The target was an HxlR family transcriptional regulator.

Target sequence: MSNFDVFLSDCPARTTLGLIGNTWVAVVLVALGEQPRRYTALQARIGGISKKMLTQTLRDLERHGLVARPADHRYHLTELGRSLLDPIGALVRWAEEHTDELLDAQSVAR

Starting nanobody: QVQLQESGGGLVQAGGSLRLSCAASGSDFSDGSMGWYRQAPGKQREFVAISFKGELDYAGSVKGRFTISRDNAKNTVYLQMNSLEPEDTAVYYCNVFDKFRNYWGQGTQVTVSA

Folding the sequences together gives this model.
């Protein structure tokens, strides 16, 4: 039986953790959680993302089956991609709730 | 506690119409995405229509036949389905995405007979 132990160097779950640990991956998934979007609408929604980074992020998400683009040129979440909104949303909510504490910790570190 | 309750499904002949409703409770979703997905037997759940901050969007296969609307005072989203085809047969799910939380209803069956 396959043993999914995150502490093993060959654990398949590490690939998924690496993917969702990318800031642009998380933000693109959330933006598509709101609604399907054309490329230019995604870039406009996501402040600071370059075309190079958005293109690479979308390519990675499509490769992993999390995002699809039907003939109308709107990117949307697949069923698998939408299922990731729950764990990603939890991380985003945590980060937003603790931003002041994280910033305070940085200012104390000298 | 958030709950989504779909209603309005049923059996209808090809060319007919149905109106689906999804009433949300437990939170105000006026600023969130409310929409519809569907899953035919043996297929993956697919996007049908969504309403987000006054913007409406549709899957190409239903554009012109289906109309999404919402009543924020009732916390409810609707799907008017006209000119139904047998290929529209599926379980239709209400979906809400708001404040980084993703919610699903239990689904309502729509069956379109030839």
């Amino acid at each position: 039986m396959s043993n999914f132990d995150v502490f093993l160097s060959d654990c398949p779950a590490r690939t998924t953790l690496g993917l969702i640990g990318n800031t642009w991956v998380a933000v693109v998934l959330v933006a598509l959680g709101e609604q399907p979007r054309r490329y230019t609408a995604l870039q406009a929604r996501i402040g600071g993302i370059s075309k190079k980074m958005l293109t690479q992020t979308l390519r990675d998400l499509e490769r992993h089956g999390l995002v699809a683009r039907p003939a109308d040129h709107r990117y949307h979440l697949t069923e698998l991609g939408r299922s990731l909104l729950d764990p990603i949303g939890a991380l985003v909510r945590w980060a937003e709730e603790h931003t002041d504490e994280l910033l305070d910790a940085q200012s104390v570190a000298r | 506690q958030v709950q989504l309750q779909e209603s309005g499904g049923g059996l209808v002949q090809a060319g007919g119409s149905l109106r689906l409703s999804c009433a949300a409770s437990g939170s105000d979703f006026s600023d969130g995405s409310m929409g519809w997905y569907r899953q035919a037997p043996g297929k993956q759940r697919e996007f049908v229509a969504i309403s987000f901050k006054g913007e409406l969007d549709y899957a190409g296969s239903v554009k012109g036949r289906f109309t999404i609307s919402r009543d924020n005072a009732k916390n409810t989203v609707y799907l008017q389905m006209n000119s139904l085809e047998p290929e529209d047969t599926a379980v239709y799910y209400c979906n809400v995405f708001d404040k980084f939380r993703n919610y699903w209803g239990q689904g309502t069956q729509v069956t379109v007979s030839a």

All structures and binding outcomes here came from computed models of the complex, and none was measured.

## Round 1: Y58R+F100W+N102L

Y58R+F100W+N102L hardly moved predicted binding, so the starting nanobody remained the template. In CDR3, Trp100 kept most of the phenylalanine's contacts and hydrogen-bonded to target Glu96. Leu102 gave up a hydrogen bond to target Arg82 and instead lay against Arg82, Leu85 and Asp86. Binder position 58 had no stable contact before or after. Gains and losses may have cancelled.

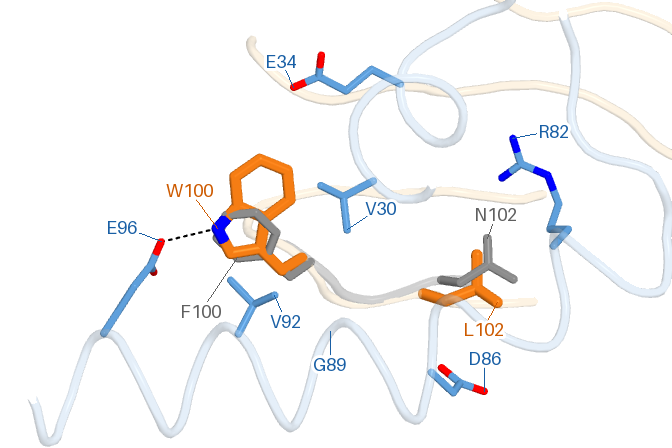
F100W and N102L near target Val30, Arg82 and Glu96, with old side chains gray, new ones orange and target residues blue. These views use one predicted model apiece and draw its polar contacts as dashes; some don't hold up in repeat predictions, and the text doesn't count them.

## Round 2: S33N+D57F+N102E

Grafting S33N+D57F+N102E onto the template greatly loosened its predicted grip, and the set was dropped. Asn33 contacted target Glu34 as serine had, but Phe57 lost the salt bridge to target Arg74. Glu102 formed one with target Arg82, while losing touch with Leu85, and binder Asn95 lost its hydrogen bond to Arg82. The long glutamate may have disturbed that network, though no mutation was isolated.

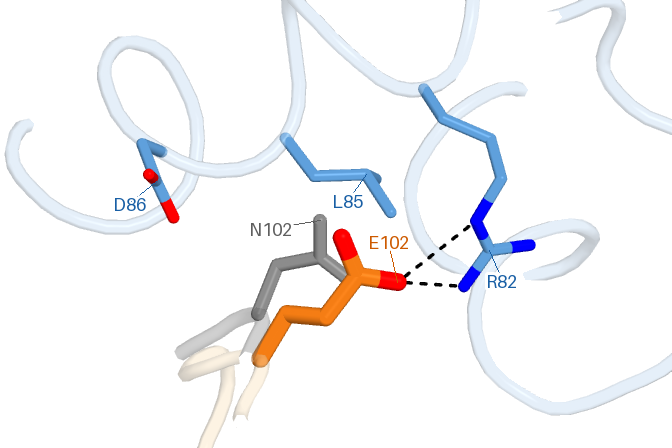
N102E beside target Arg82, Leu85 and Asp86.

## Round 3: F97N

Bearing F97N, the nanobody was predicted to bind less strongly, and the template stood. Phe97 in CDR3 had covered target Val30, Gly33, Glu34 and Leu85, whereas asparagine only grazed the patch. Binder Phe100 also came away from target Val30 and Gly89. A small polar amide probably suited this largely nonpolar surface poorly, and a new salt bridge from binder Lys99 to target Glu96 did not compensate.

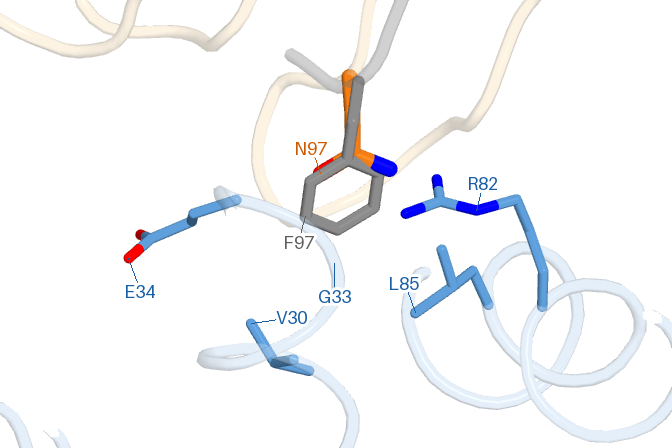
F97N with target Val30, Gly33, Glu34 and Leu85.

## Round 4: F52Y

The predicted affinity with F52Y roughly equalled the template's, and the mutation was not kept. Either ring at this CDR2 position rested against target Glu34 and Gln35. The hydroxyl added a hydrogen bond to Glu34, perhaps worth little more than the bonds to water it replaced.

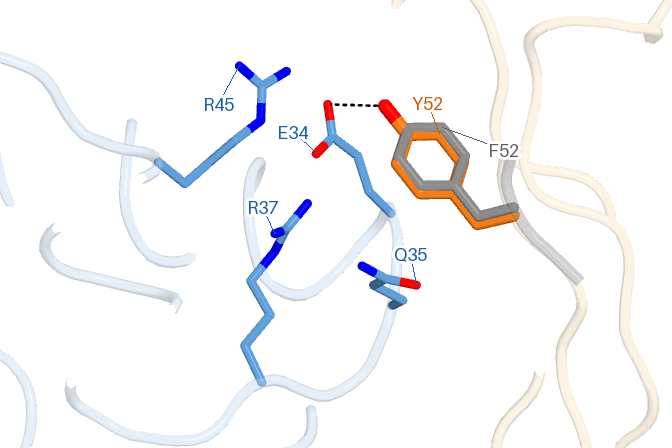
F52Y next to target Glu34 and Gln35.

## Round 5: F97L

F97L improved predicted binding and gave a new template. Leucine held target Gly33 and Leu85 but released Val30 and Glu34, while binder Phe100 now reached target Ala26 and Ile88. Binder Phe47 and Ile50 lost contact with target Pro36 and Gln35, respectively. Unlike asparagine, leucine kept the position hydrophobic, and it may have let CDR3 settle differently, but the contacts did not clearly explain the gain.

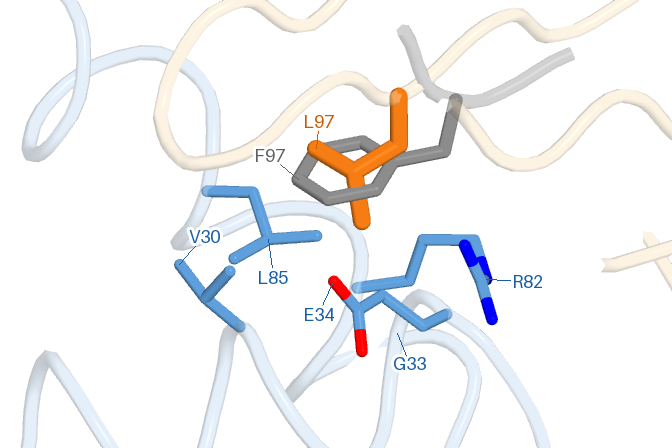
F97L among target Val30, Gly33, Glu34 and Leu85.

## Round 6: E55D+F100Y

Adding E55D+F100Y loosened the template's modelled grip, and the pair was discarded. In CDR2, the shorter Asp55 lost the hydrogen bond to target Gln35. Tyr100 left target Ala26 and Ile88 for Gly89, Arg93 and Glu96, hydrogen-bonding to Glu96, while binder Asn102 lost its bond to target Asp86. This round alone could not separate the mutations' effects.

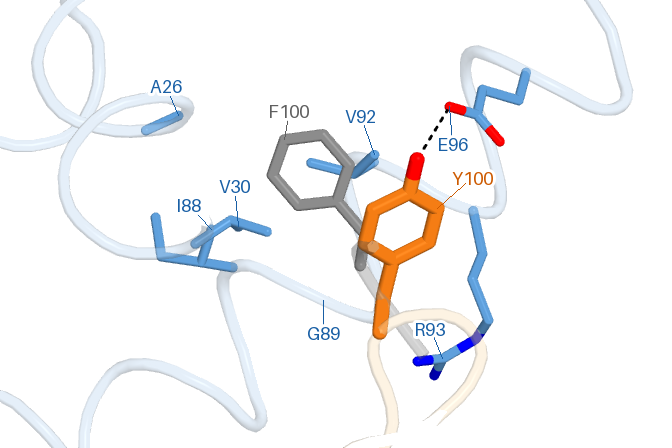
F100Y with target Ala26, Ile88, Arg93 and Glu96.

## Round 7: D57T+L97Y+F100Y

With D57T+L97Y+F100Y, the nanobody was expected to bind about as strongly as before, so the template was unchanged. Thr57 traded the salt bridge with target Arg74 for packing against Pro36 and Arg74. Tyr97 added target Glu34 to the leucine's contacts, and Tyr100 again abandoned target Ala26 and Ile88. A cost at position 100 may have masked a benefit from the other mutations.

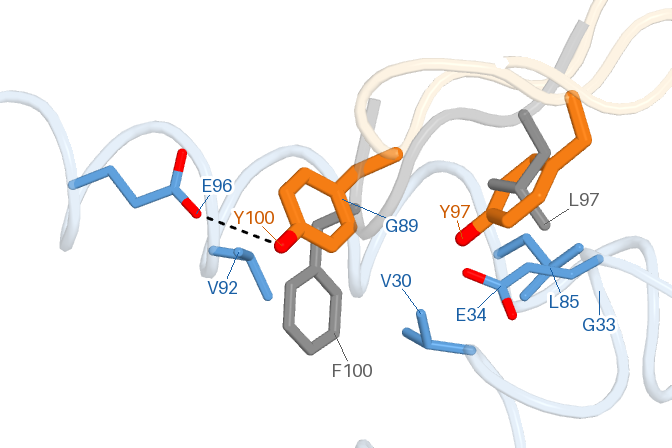
L97Y and F100Y near target Val30, Glu34, Leu85 and Val92.

## Round 8: F52T+N95E+F100S

The computed affinity with F52T+N95E+F100S trailed the template's by a wide margin, and the set was rejected. The nanobody could not be placed reliably, leaving no new contacts to interpret. The mutations removed the rings that had met target Glu34 and Gln35 and the hydrophobic patch around Val30, and replaced an asparagine bonded to target Arg82. Losing these anchors together was plausibly too much.

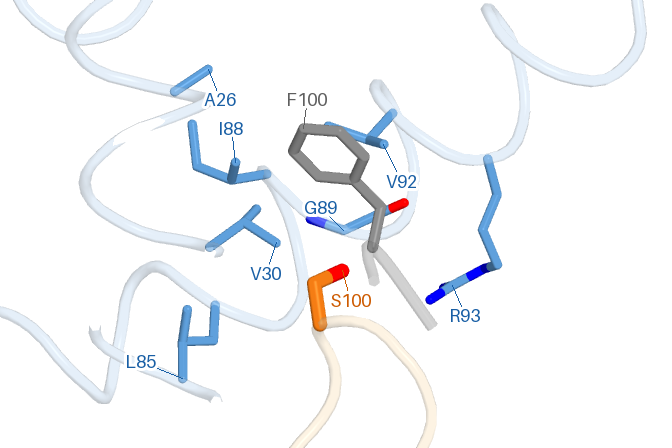
F100S with target Ala26, Val30, Ile88 and Val92.

## Round 9: F100Y

F100Y alone impaired predicted binding and was not adopted. Tyrosine hydrogen-bonded to target Glu96 and, through its backbone, to Arg93, but gave up Ala26 and Ile88. The salt bridge from binder Arg45 to target Glu79 also went, as did the bond from binder Asn102 to target Asp86. On this Leu97 template, accommodating the hydroxyl apparently cost more than it returned.

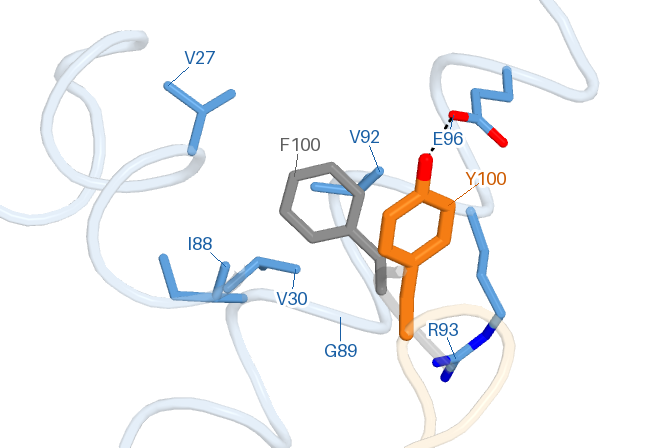
F100Y beside target Val30, Ile88, Arg93 and Glu96.

## Round 10: E55D

Putting E55D into the template left its predicted grip essentially unchanged, and glutamate stayed. Aspartate, a methylene shorter, only brushed target Gln35, where glutamate had made a hydrogen bond. That bond seemed dispensable, which pointed to F100Y as the main liability in round 6.

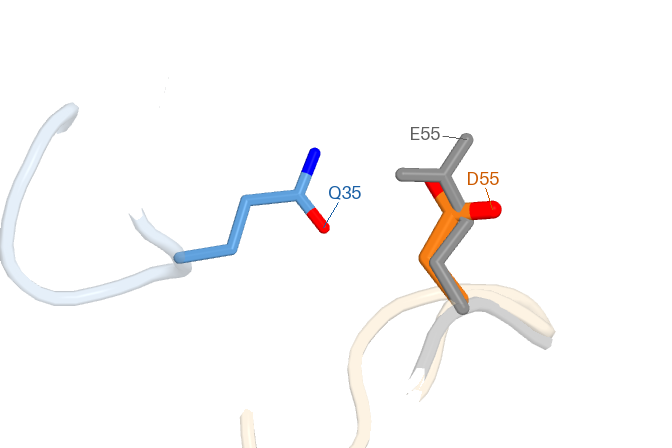
E55D opposite target Gln35.

## Round 11: D57T+L97Y+N102D

Carrying D57T+L97Y+N102D, the nanobody was predicted to bind more strongly and became the template. Thr57 exchanged the salt bridge to target Arg74 for packing there and a hydrogen bond to Gln35. Tyr97 reached target Glu34, and binder Phe47 met target Pro36 and His76.

Asp102 formed a salt bridge with target Arg82 while staying against Leu85 and bonding through its backbone to Asp86. Glu102 in round 2 had made the bridge without those contacts, so the shorter acid probably fitted better. Round 7 shared D57T+L97Y but also carried F100Y, so the comparison did not isolate N102D.

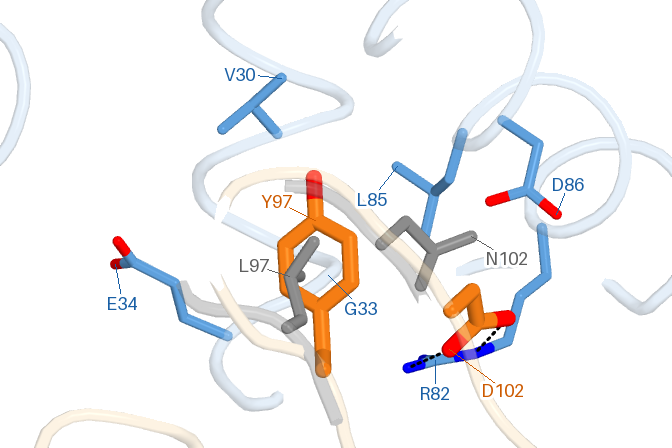
L97Y and N102D with target Glu34, Arg82, Leu85 and Asp86.

## Round 12: E55D

The predicted affinity with E55D about matched that of the new template, which was retained. Once more the hydrogen bond to target Gln35 dwindled to a glancing contact, suggesting that it mattered little in this background either.

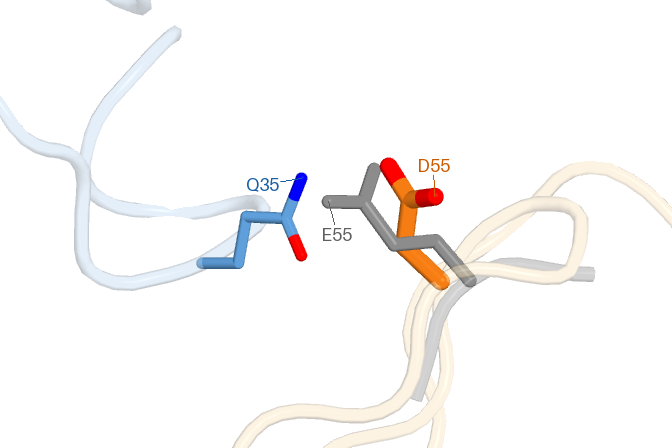
E55D near target Gln35.

## Round 13: I50T+F100Y

I50T+F100Y improved modelled binding, and both mutations entered the template. In CDR2, Ile50 had leaned on target Gln35, whereas Thr50 only skimmed Glu34 and Gln35. Tyr100 kept the contacts with target Val30, Val92 and Arg93, and added Gly89 and a hydrogen bond to Glu96.

In contrast to round 9, the outgoing Phe100 was no longer against target Ala26 and Ile88, so tyrosine had less to give up. That could explain the reversal, although Thr50 may also have contributed.

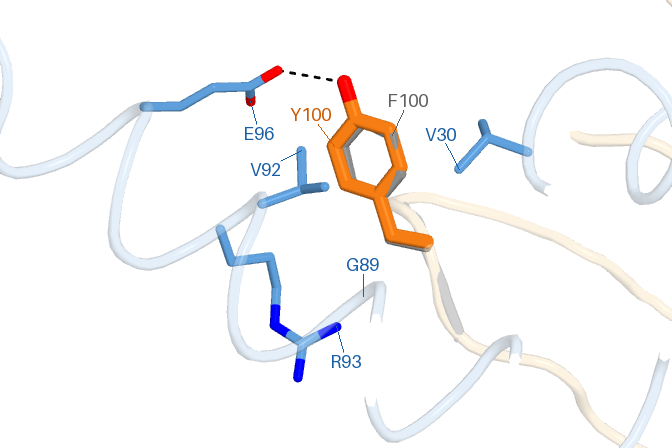
F100Y among target Val30, Gly89, Val92, Arg93 and Glu96.

## Round 14: Y97L+D102V

Grafting Y97L+D102V onto the template sharply weakened its predicted grip, and neither was kept. Leu97 lost target Val30 and Leu85. Val102 retained target Leu85 and the backbone bond to Asp86, but lost both packing and charge pairing with Arg82. Since leucine had served well at 97 earlier, the missing salt bridge was the likelier cause, though both losses may have counted.

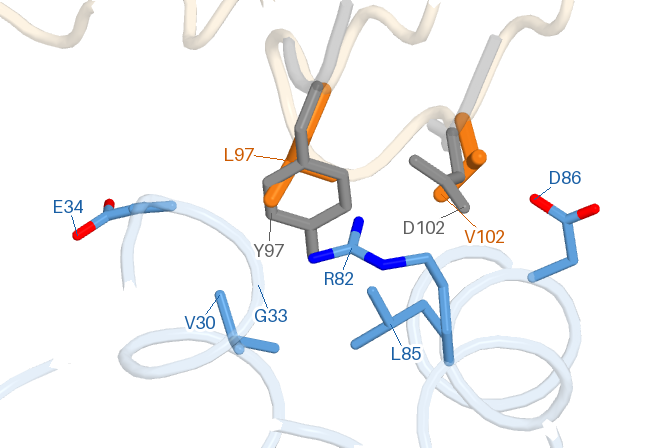
Y97L and D102V near target Val30, Arg82, Leu85 and Asp86.

## Round 15: F52L

Bearing F52L, the nanobody bound with much the same predicted strength, and Phe52 stayed. Leucine kept target Glu34 but let go of Gln35, which binder Thr50 picked up. An aromatic ring did not appear essential here.

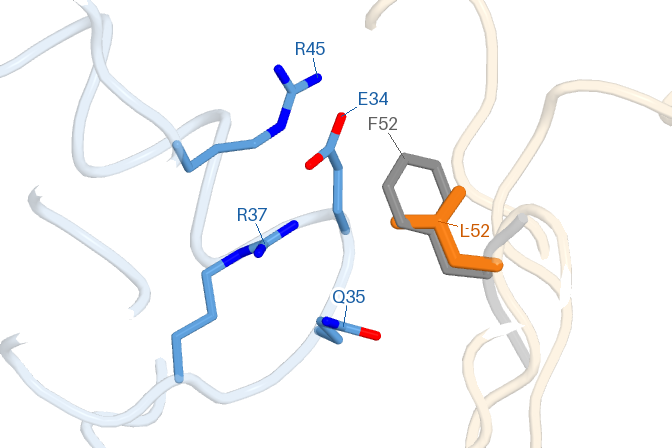
F52L beside target Glu34 and Gln35.

## Round 16: R101K

The affinity computed for R101K was about level with the template's, so arginine remained. Both side chains at this CDR3 position lay against target Arg93, leaving positive charges close together. The backbone hydrogen bond to Arg93 passed from binder Tyr100 to Lys99, apparently an even exchange.

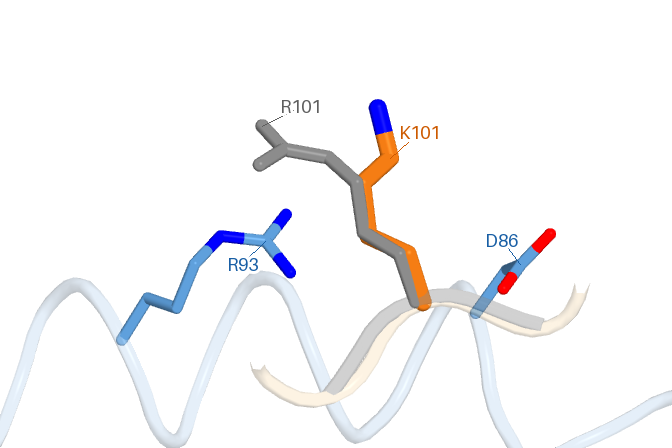
R101K with target Asp86 and Arg93.

## Round 17: Y97F+Y100V+D102N

Y97F+Y100V+D102N impaired predicted binding and was set aside. Phe97 touched the same residues as tyrosine. Val100 gained target Ile88 but lost Val92 and Glu96, and Asn102 reduced the salt bridge with target Arg82 to a hydrogen bond and left Leu85. Binder Arg45 also lost its salt bridge to target Glu79. The contacts implicated positions 100 and 102 more than 97.

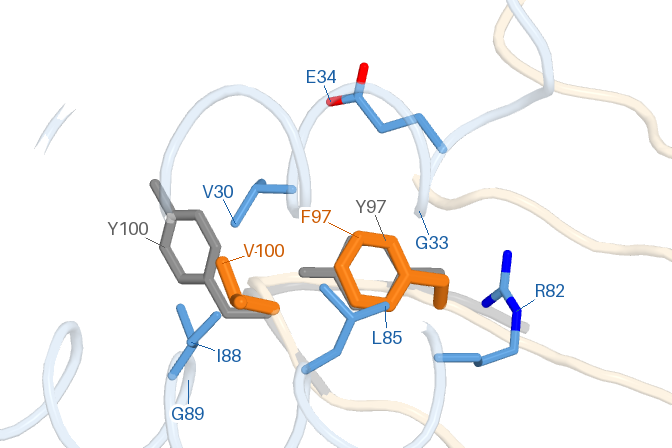
Y97F and Y100V near target Val30, Leu85, Ile88 and Gly89.

## Round 18: T50D

Introducing T50D greatly loosened the modelled grip, and the template kept threonine. Where Thr50 had scarcely met the target, Asp50 formed a salt bridge with target Arg74, and the nanobody shifted. Framework Arg45 and Phe47 lost their contacts with target Glu79 and His76, respectively. The new charge pair seemingly drew the binder out of a better overall fit.

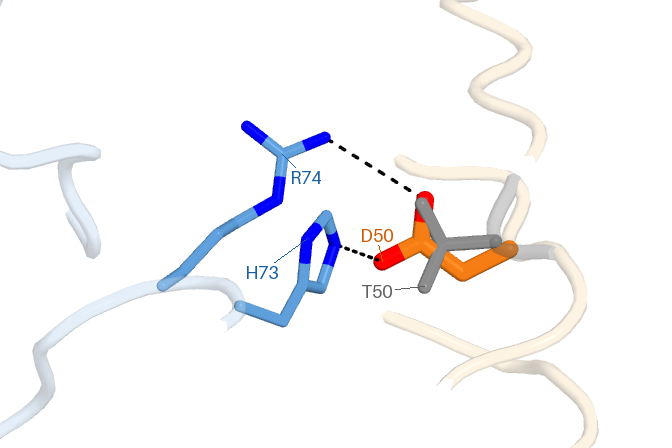
T50D near target His73 and Arg74, with the old binder superposed on the new pose.

## Round 19: F52Y+E55D

With F52Y+E55D, the nanobody's expected binding strength barely changed, and the template stood. Tyr52 gained a hydrogen bond to target Glu34 while Asp55 lost one to target Gln35. Each had been neutral alone, so both positions were probably just tolerant.

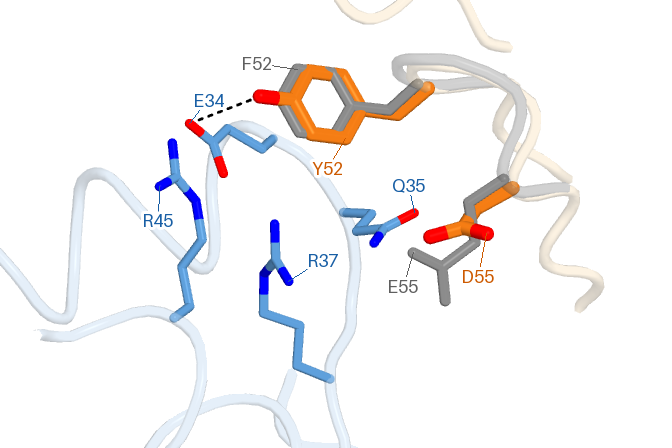
F52Y and E55D beside target Glu34 and Gln35.

## The final design

The best design came from round 13. It differed from the start by I50T+D57T+F97Y+F100Y+N102D and was predicted to bind far better, with a confidently modelled interface.

Final sequence: QVQLQESGGGLVQAGGSLRLSCAASGSDFSDGSMGWYRQAPGKQREFVATSFKGELTYAGSVKGRFTISRDNAKNTVYLQMNSLEPEDTAVYYCNVYDKYRDYWGQGTQVTVSA

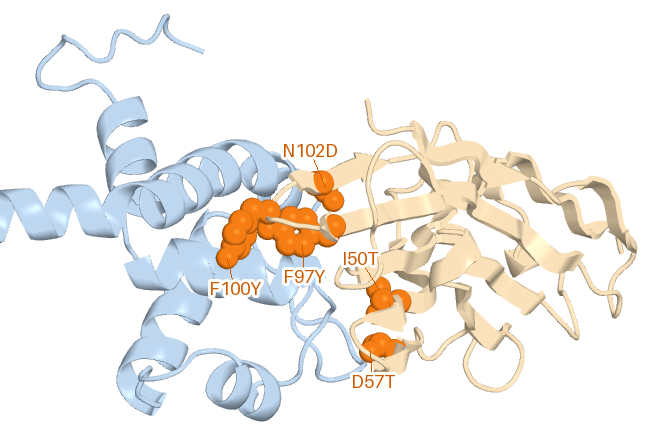
The whole final complex, with the target pale blue, the binder pale orange and side chains that differ from the start as orange spheres.

## What this target wants

The predictions favored an interface carried by CDR3 positions 97, 100 and 102. Position 97 needed hydrophobic bulk against target Gly33 and Leu85, which leucine or an aromatic ring supplied and asparagine did not. Position 100 favored an aromatic ring over target Val30 and Val92. Tyrosine there also reached Glu96, but it hurt when it displaced phenylalanine from target Ala26 and Ile88. At 102, the best designs had aspartate, pairing with target Arg82 while staying against Leu85, although it was never tested alone.

Binder Tyr37, Asn95 and Trp104 completed the surroundings of target Arg82, with support from binder Ser33, Arg45 and Phe47 on target Glu34, Glu79 and Pro36, respectively. In CDR2, position 52 accepted phenylalanine, tyrosine or leucine, 55 accepted either acid, and threonine at 50 and 57 accompanied predicted gains.

The models argued against an aspartate at 50, and against combinations that shrank the ring at 100 or removed the charge of Asp102. They favored a new salt bridge or hydrogen bond only where the surrounding fit largely survived.